User: Here is a flavin reductase like domain-containing protein from Pseudonocardiaceae, and an 80-residue minibinder. How does the starting design sit?

Target: MDRTGERFRRTASRFPTGVTVLSTVVDGQPHGMTVNAFTSVSVDPLMILVSVNHDSRTYRHISSSAVFAVTMLSAGQEGVARAFADPKRPSGARSFVDIPWRAAPYTGCPILPEGVGYFDCVLDRIHPVGDHAVLIGAVRAFDVLTGRPPLLFLHSEFTEPGRPSPKGKQR

Starting design: SEDEEIRELLRMLRRALRRDERRLRRVRGGPGGGSAAAAIRARALEIRAYVLRRFARRLEEMSPEEKRLLREILRWILAQ

Folding the sequences together gives this model.
């Protein structure tokens, strides 16, 4: 990556995000990768999006399976986030060894129950955008998981929320 | 031409859909066809067929870049 790309990533890293595992299932085999480019899109109908590199193994699997799930990670899951961000991680079920997961209710895509929430999606649309694709997901099931604080990504580092600001009472 | 590209993509979509229909019949009609594992496999094939039919209906509205991406997806699916 050249100097312009490095400056771009440094600049983008000033915006804090949550951290997710984007997952799918192909022929009974689970796949996943760490993604922070997630957002909710629509409440009617229920839609989300994620942005992923064209070259990722998980993108290729989703493009053929037409299903995916997103688990938003909790602060205690930094190790999970690092494992699914590693490009040398094993394929399929071996990448989930020692990581608790269960099948999402509609699609069967893996969700990670120690996270803070999940979305279970059918692929609605794929938009090519430069070296990435934006995946639009039609949400078929979703829920809160744990009440733990979310895992955050800021300055290219994993962190967690600070103390809440004191709230004044409104009359 | 664009019309020729759309016809080719429709042919590829129909091939993928017919292959998935045959797979679905085998999952349901083969050994263990009433099992929970077979139900999961059948659900996956049904969802993919739904998505491929949606792509077919939208094909004339797709941009050139979207059609190119769909072609690569279909090549990958059909090579499986």
């Amino acid at each position: 990556m050249d100097r312009t790309g490095e400056r771009f990533r440094r600049t983008a890293s000033r915006f804090p995000t949550g951290v997710t595992v984007l997952s799918t299932v192909v022929d009974g085999q689970p796949h996943g990768m760490t993604v922070n480019a997630f957002t909710s899109v629509s409440v009617d109908p229920l839609m989300i999006l994620v942005s992923v590199n064209h070259d990722s193994r998980t993108y290729r699997h989703i493009s053929s399976s037409a299903v995916f799930a997103v688990t938003m990670l909790s602060a205690g899951q930094e190790g999970v986030a690092r494992a699914f961000a590693d490009p040398k991680r094993p394929s399929g079920a071996r990448s989930f060894v020692d990581i608790p997961w269960r099948a999402a209710p509609y699609t069967g895509c893996p969700i990670l129950p120690e996270g803070v929430g999940y979305f279970d999606c059918v692929l609605d649309r794929i938009h090519p955008v430069g070296d990435h694709a934006v995946l639009i997901g039609a949400v078929r099931a979703f829920d809160v998981l744990t009440g733990r604080p979310p895992l955050l990504f800021l300055h290219s580092e994993f962190t967690e929320p600070g103390r809440p600001s004191p709230k004044g009472k409104q009359r | 031409s664009e019309d020729e590209e759309i016809r080719e993509l429709l042919r590829m979509l129909r091939r993928a859909l017919r292959r998935d229909e045959r797979r679905l019949r085998r999952v349901r009609g083969g050994p263990g066809g009433g099992s929970a594992a077979a139900a999961i496999r059948a659900r996956a094939l049904e969802i993919r067929a739904y998505v491929l039919r949606r792509f077919a209906r939208r094909l004339e509205e797709m941009s050139p870049e979207e059609k190119r991406l769909l072609r690569e997806i279909l090549r990958w699916i059909l090579a499986q």

Expert: Its second helix lies across the target's A66, V67, Y106, T107, V122 and D124. Its third reaches the target's R60, S63, S64 and the strand from I126 to P128. Every structure and binding outcome here is a computed prediction, with no lab measurement behind it.

User: Tell me whether binding shifts with I to M at position 47, R to M at 48, E to I at 66 and I to F at 77. The binder's I47 rests on the target's V67, Y106, T107 and V122, its R48 and I77 meet S64, and its E66 hydrogen-bonds to H127.

Expert: It seems to: predicted binding weakens sharply, and no reliable pose emerges. Two hydrogen-bonding side chains disappear, but no single change can be blamed.

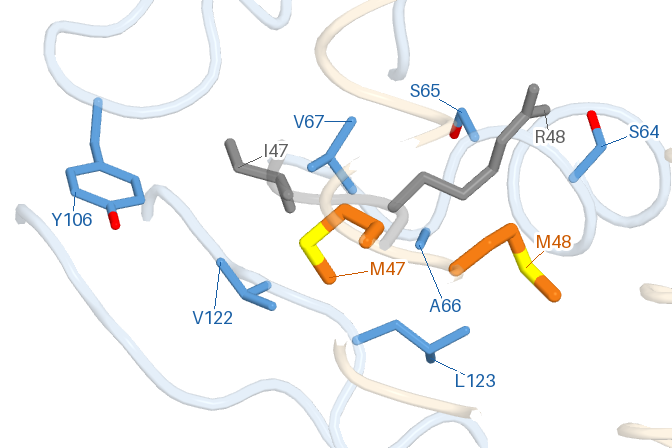
I to M at 47 and R to M at 48, overlaid on the earlier pose near target S64, V67 and Y106, with old side chains gray, new ones orange and target residues blue. Dashes in these pictures mark polar contacts in a single prediction; the text follows the consensus of the predictions, so the two can differ.

User: So if I introduce R to A at position 43, I to Y at 47, V to T at 51 and F to L at 55, does binding go down? Besides I47's contacts, R43 hydrogen-bonds to the target's Y106 backbone, V51 touches A66, and F55 grazes D124.

Expert: Yes, it is predicted to drop steeply, leaving the placement uncertain. Alanine cannot make that bond, and the nonpolar packing may also suffer.

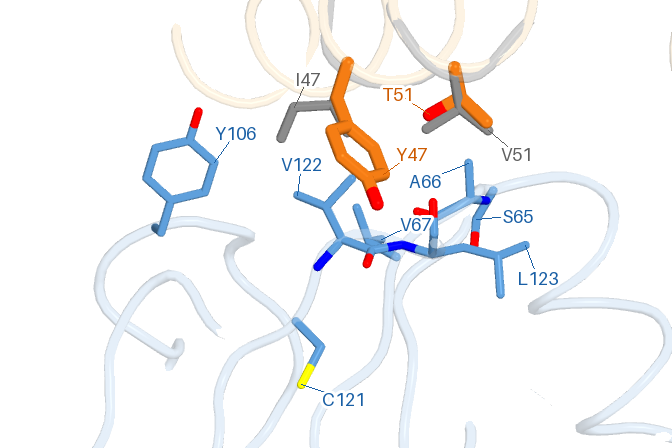
I to Y at 47 and V to T at 51, overlaid near target A66, V67 and V122.

User: I need a binder at least as good as the current lead, still the starting design. Does L to K at position 69 clear that bar? L69 lies against the target's I126 and P128.

Expert: No, it falls far short in the prediction, with no dependable pose. A positive charge probably suits that largely nonpolar patch poorly.

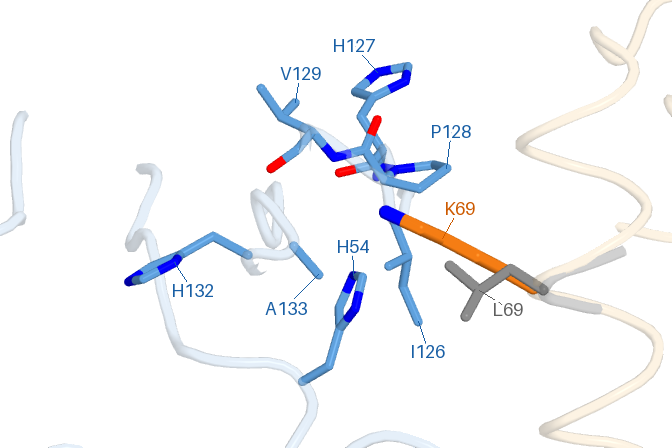
L to K at 69, overlaid near target I126 and P128.

User: Does R to H at position 58 with E to Y at 66 affect binding? R58 sits against the target's similarly charged R125, while E66 meets H127 and P128.

Expert: It seems to: modelled binding is much weaker and the pose unresolved. Any relief from charge repulsion may be outweighed by losing the glutamate.

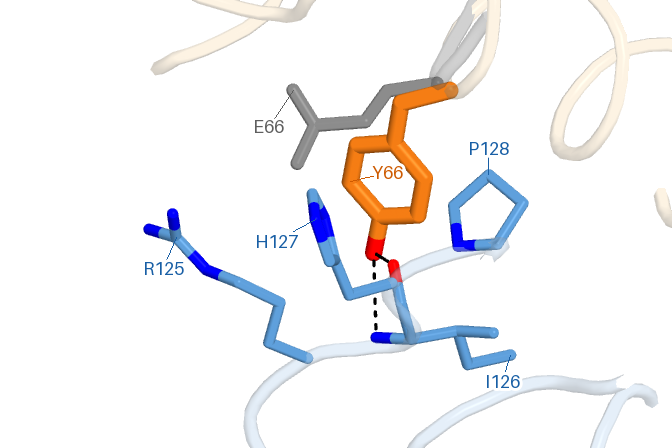
E to Y at 66, with target H127 and P128.

User: Does binding go down with only E to R at position 66, the H127 partner?

Expert: Yes, it is predicted to fall heavily, without a trustworthy pose. This isolates position 66: arginine likely forfeits the hydrogen bond and brings positive charge near the target's R125.

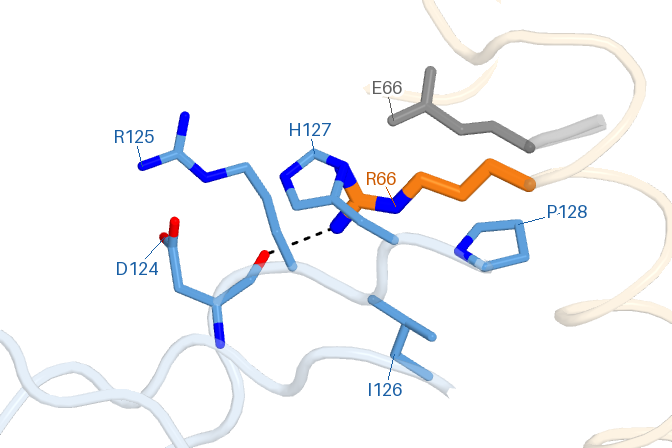
E to R at 66, with target R125, H127 and P128.

User: Does R to D at position 54 with R to S at 58 match the lead? R54 forms a salt bridge with the target's D124, and R58 touches R125.

Expert: No, the prediction is far worse and finds no convincing placement. Aspartate facing D124 plausibly turns attraction into repulsion, though the serine could contribute.

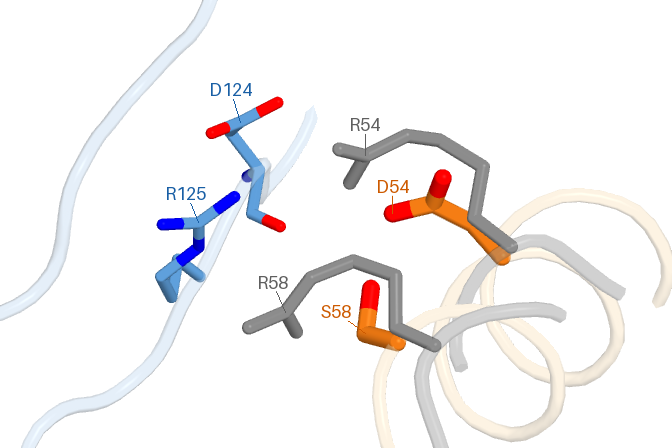
R to D at 54 and R to S at 58, overlaid near target D124 and R125.

User: Tell me whether I to Y at position 47 with R to N at 54 matters. The originals touch the target's V67 patch and D124, respectively.

Expert: It seems to: expected binding weakens greatly, and the pose is uncertain. Tyrosine may crowd the patch, and asparagine cannot form a salt bridge.

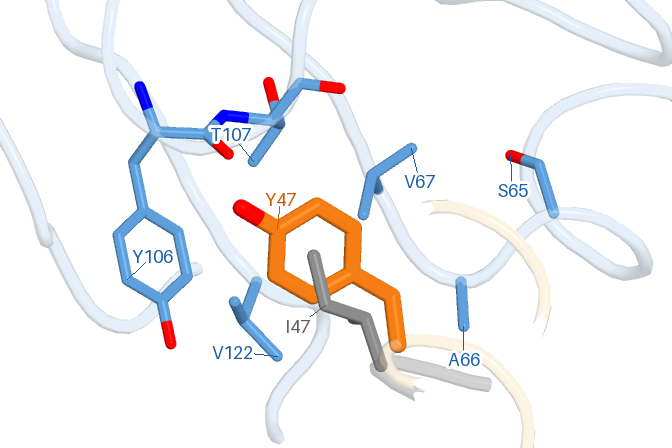
I to Y at 47, overlaid near target V67, Y106 and V122.

User: If I introduce R to Y at position 43 and R to K at 48, does binding drop? These arginines hydrogen-bond to the target's backbone at Y106 and S64.

Expert: Yes, steeply in the prediction, with no reliable pose. Either replacement might miss its backbone partner. The starting design remains the lead.

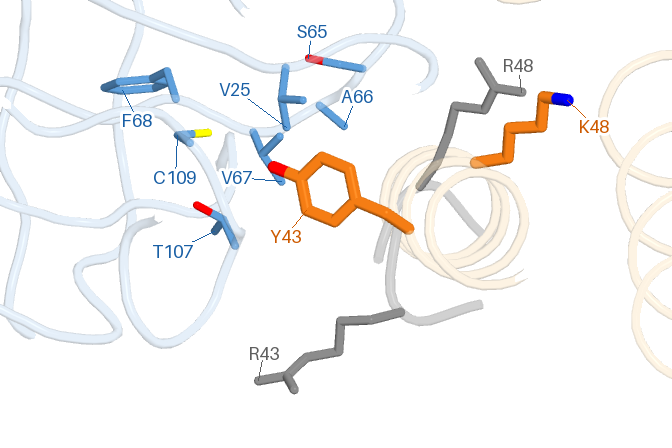
R to Y at 43 and R to K at 48, overlaid near target A66 and T107.

User: Does L to M at position 69, beside the target's I126 and P128, at least equal the lead?

Expert: Yes, and it is predicted to surpass it, becoming the current lead. Methionine touches the same two residues, so perhaps its longer, flexible chain fits them better.

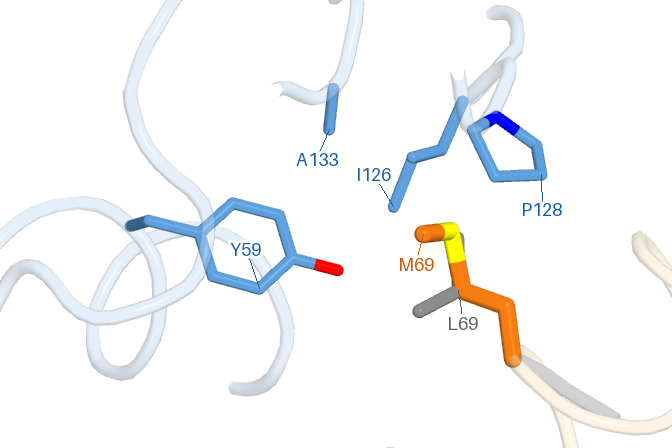
L to M at 69, with target Y59, I126 and P128.

User: Is binding affected by R to Q at position 43, I to F at 47, Y to F at 50 and E to L at 65? R43 and I47 meet the target's Y106, Y50 touches V122, and E65 touches P128.

Expert: It seems so: computed binding is far weaker, with no settled pose. A ring at 47 may again be too bulky, but the other changes cloud that reading.

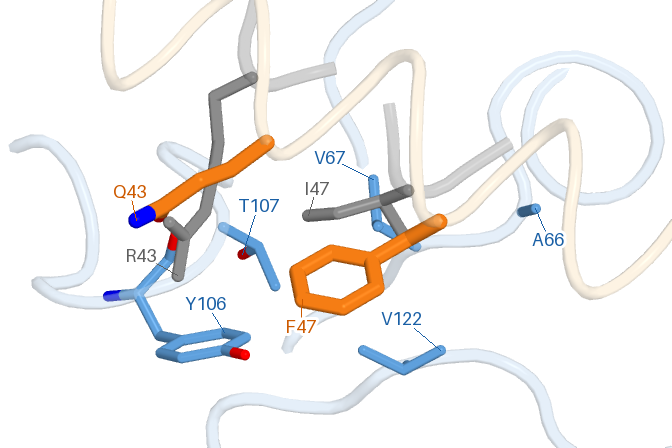
I to F at 47 and R to Q at 43, with target V67, Y106 and V122.

User: So with I to Q at position 40 and R to G at 57, does binding go down? Neither original holds a steady target contact.

Expert: No, predicted binding goes up, and both changes join the lead. Q40 hydrogen-bonds to the target's T107 backbone, which isoleucine's side chain cannot do, while G57 makes no steady contact. The new bond is a plausible cause, though not isolated.

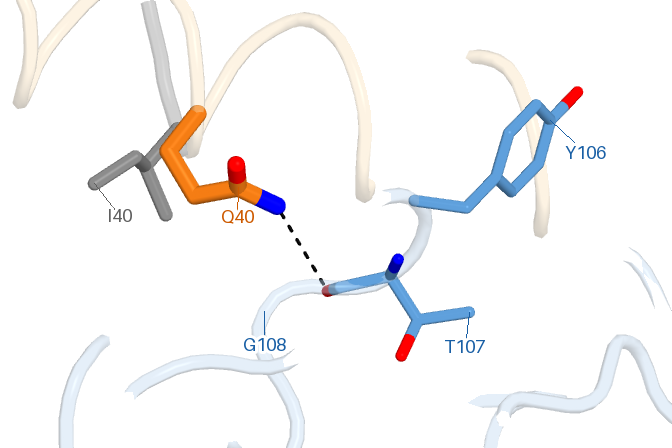
I to Q at 40, with target Y106, T107 and G108.

User: Does a variant with G to R at position 34, Q to R at 40, M to L at 69 and W to F at 76 keep up with that lead? G34 has no steady contact, Q40 bonds to the target's T107, M69 touches Y59, I126 and P128, and W76 touches R60.

Expert: No, it is predicted to fall short. Neither new arginine holds a contact, L69 misses Y59, and I47 loses T107, although F76 touches both R60 and S64. Undoing two earlier changes probably contributes.

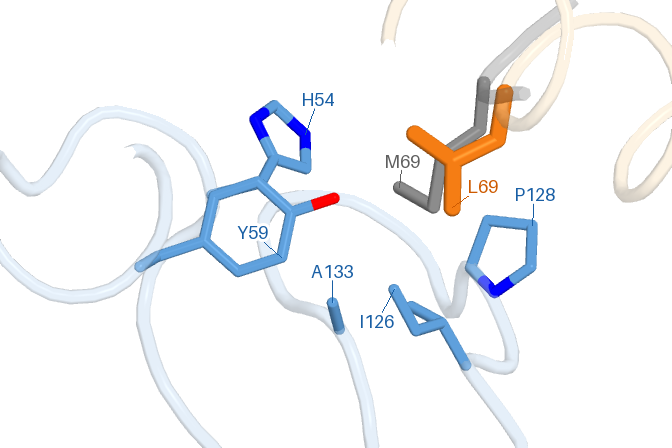
M to L at 69, with target Y59, I126 and P128.

User: Tell me whether D to E at position 3, A to I at 16, E to A at 65 and Q to E at 80 affect binding. Only E65 steadily touches the target, at P128.

Expert: They seem to: modelled binding improves, and all four enter the lead. E3 and I16 make no steady contact, while A65 and E80 just brush the target's P128 and S64. Elsewhere, the binder's F55 gains L123 and its W76 gains Y59. The helices may settle better, but the contacts don't show which change is responsible.

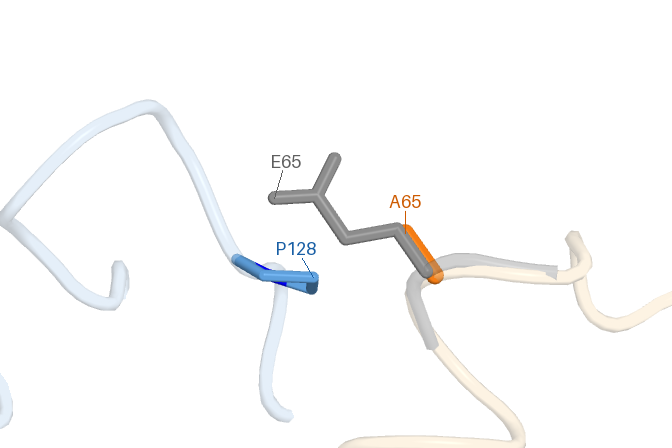
E to A at 65, with target P128.

User: If I introduce M to E at position 69, which now rests on the target's I126 and P128, does binding go down?

Expert: No, it holds roughly steady in the prediction, and the lead keeps methionine. Glutamate loses I126 but keeps P128 and hydrogen-bonds to the target's H54 and Y59. Those bonds may compensate, so this position can accept a suitable polar side chain.

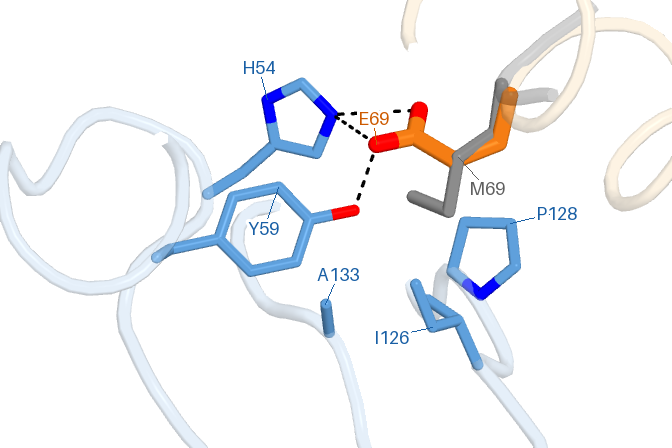
M to E at 69, with target H54, Y59 and P128.

User: Do R to K at position 41, I to L at 47, R to M at 54 and I to L at 77 together match the lead? R41 grazes the target's D27, I47 touches V67, Y106 and V122, R54 pairs with D124, and I77 touches S64.

Expert: No, predicted binding falls short. K41 has no steady contact, L47 trades Y106 and V122 for T107, M54 touches D124 without a salt bridge, and L77 keeps S64. The binder's Q40 also loses its bond. Those losses apparently outweigh new hydrogen bonds from R48 and E80 to the target's S64.

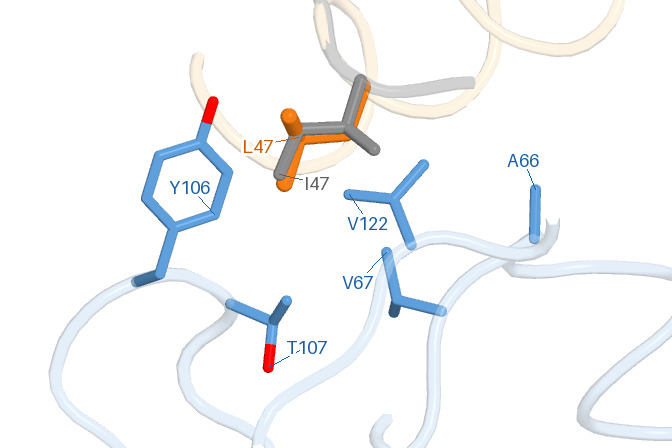
I to L at 47, with target V67, Y106, T107 and V122.

User: Does R to K at position 43, which leans on the target's Y106 and bonds to its backbone, affect binding?

Expert: It doesn't appear to in the prediction, so the lead stands. Lysine keeps both interactions, suggesting that either long, positive side chain serves.

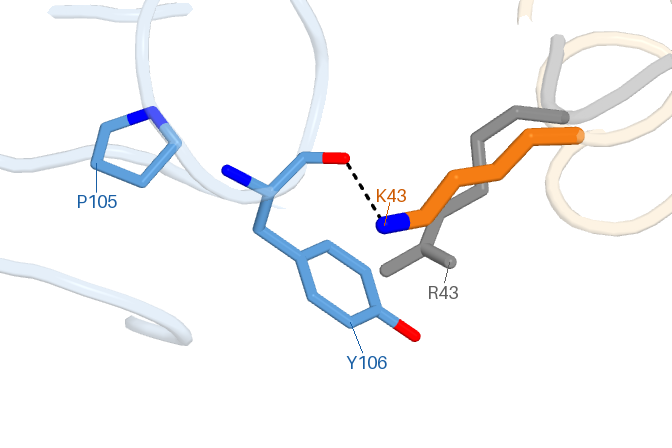
R to K at 43, with target P105 and Y106.

User: So if I introduce I to H at position 47, against the target's V67, Y106 and V122, does binding go down?

Expert: Yes, it is predicted to drop sharply. Histidine retains only V122. The binder's Q40, Y50 and V51 lose their contacts, and its R54 ends up near the target's like-charged R125. A polar ring on this nonpolar patch probably unseats the helix.

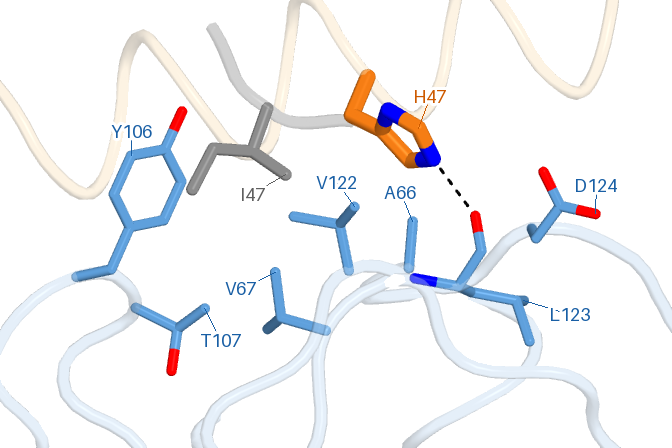
I to H at 47, with target V67, Y106 and V122.

User: Which design comes out best, and what does this target want?

Expert: The best carries E3, I16, Q40, G57, A65, M69 and E80. It is predicted to bind far better than the start, with a confidently modelled interface.

Final design: SEEEEIRELLRMLRRILRRDERRLRRVRGGPGGGSAAAAQRARALEIRAYVLRRFAGRLEEMSPAEKRMLREILRWILAE

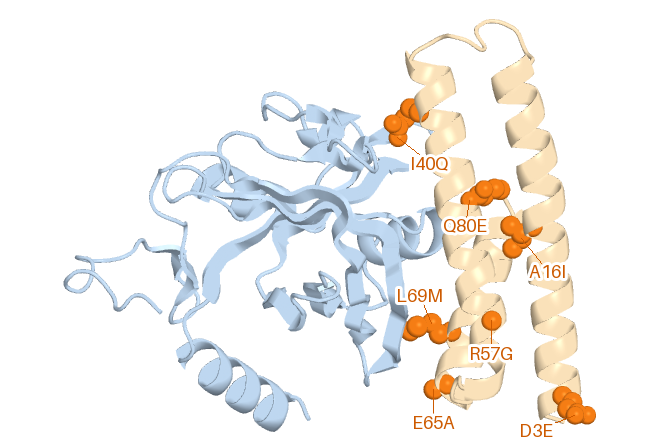
The final complex, with the target pale blue, the binder pale orange and side chains that differ from the start as orange spheres.

On the binder's second helix, the predictions favor isoleucine at 47 against the target's V67, Y106 and V122, supported by Y50, V51 and F55. Around that core they favor hydrogen-bond donors for the target's backbone: glutamine at 40, arginine or lysine at 43, and arginine at 48. The binder's R54 and R58 both pair with the target's D124.

On the third helix, they favor glutamate at 66 for the target's H127, and methionine or glutamate at 69 near P128. The binder's I73, W76 and I77 cover the target's helix from Y59 to S64.

The clearest things to avoid are histidine at 47, arginine at 66 and lysine at 69. Other replacements at 47 and loss of the positive charge at 54 also look unfavorable, though that evidence comes only from combined changes.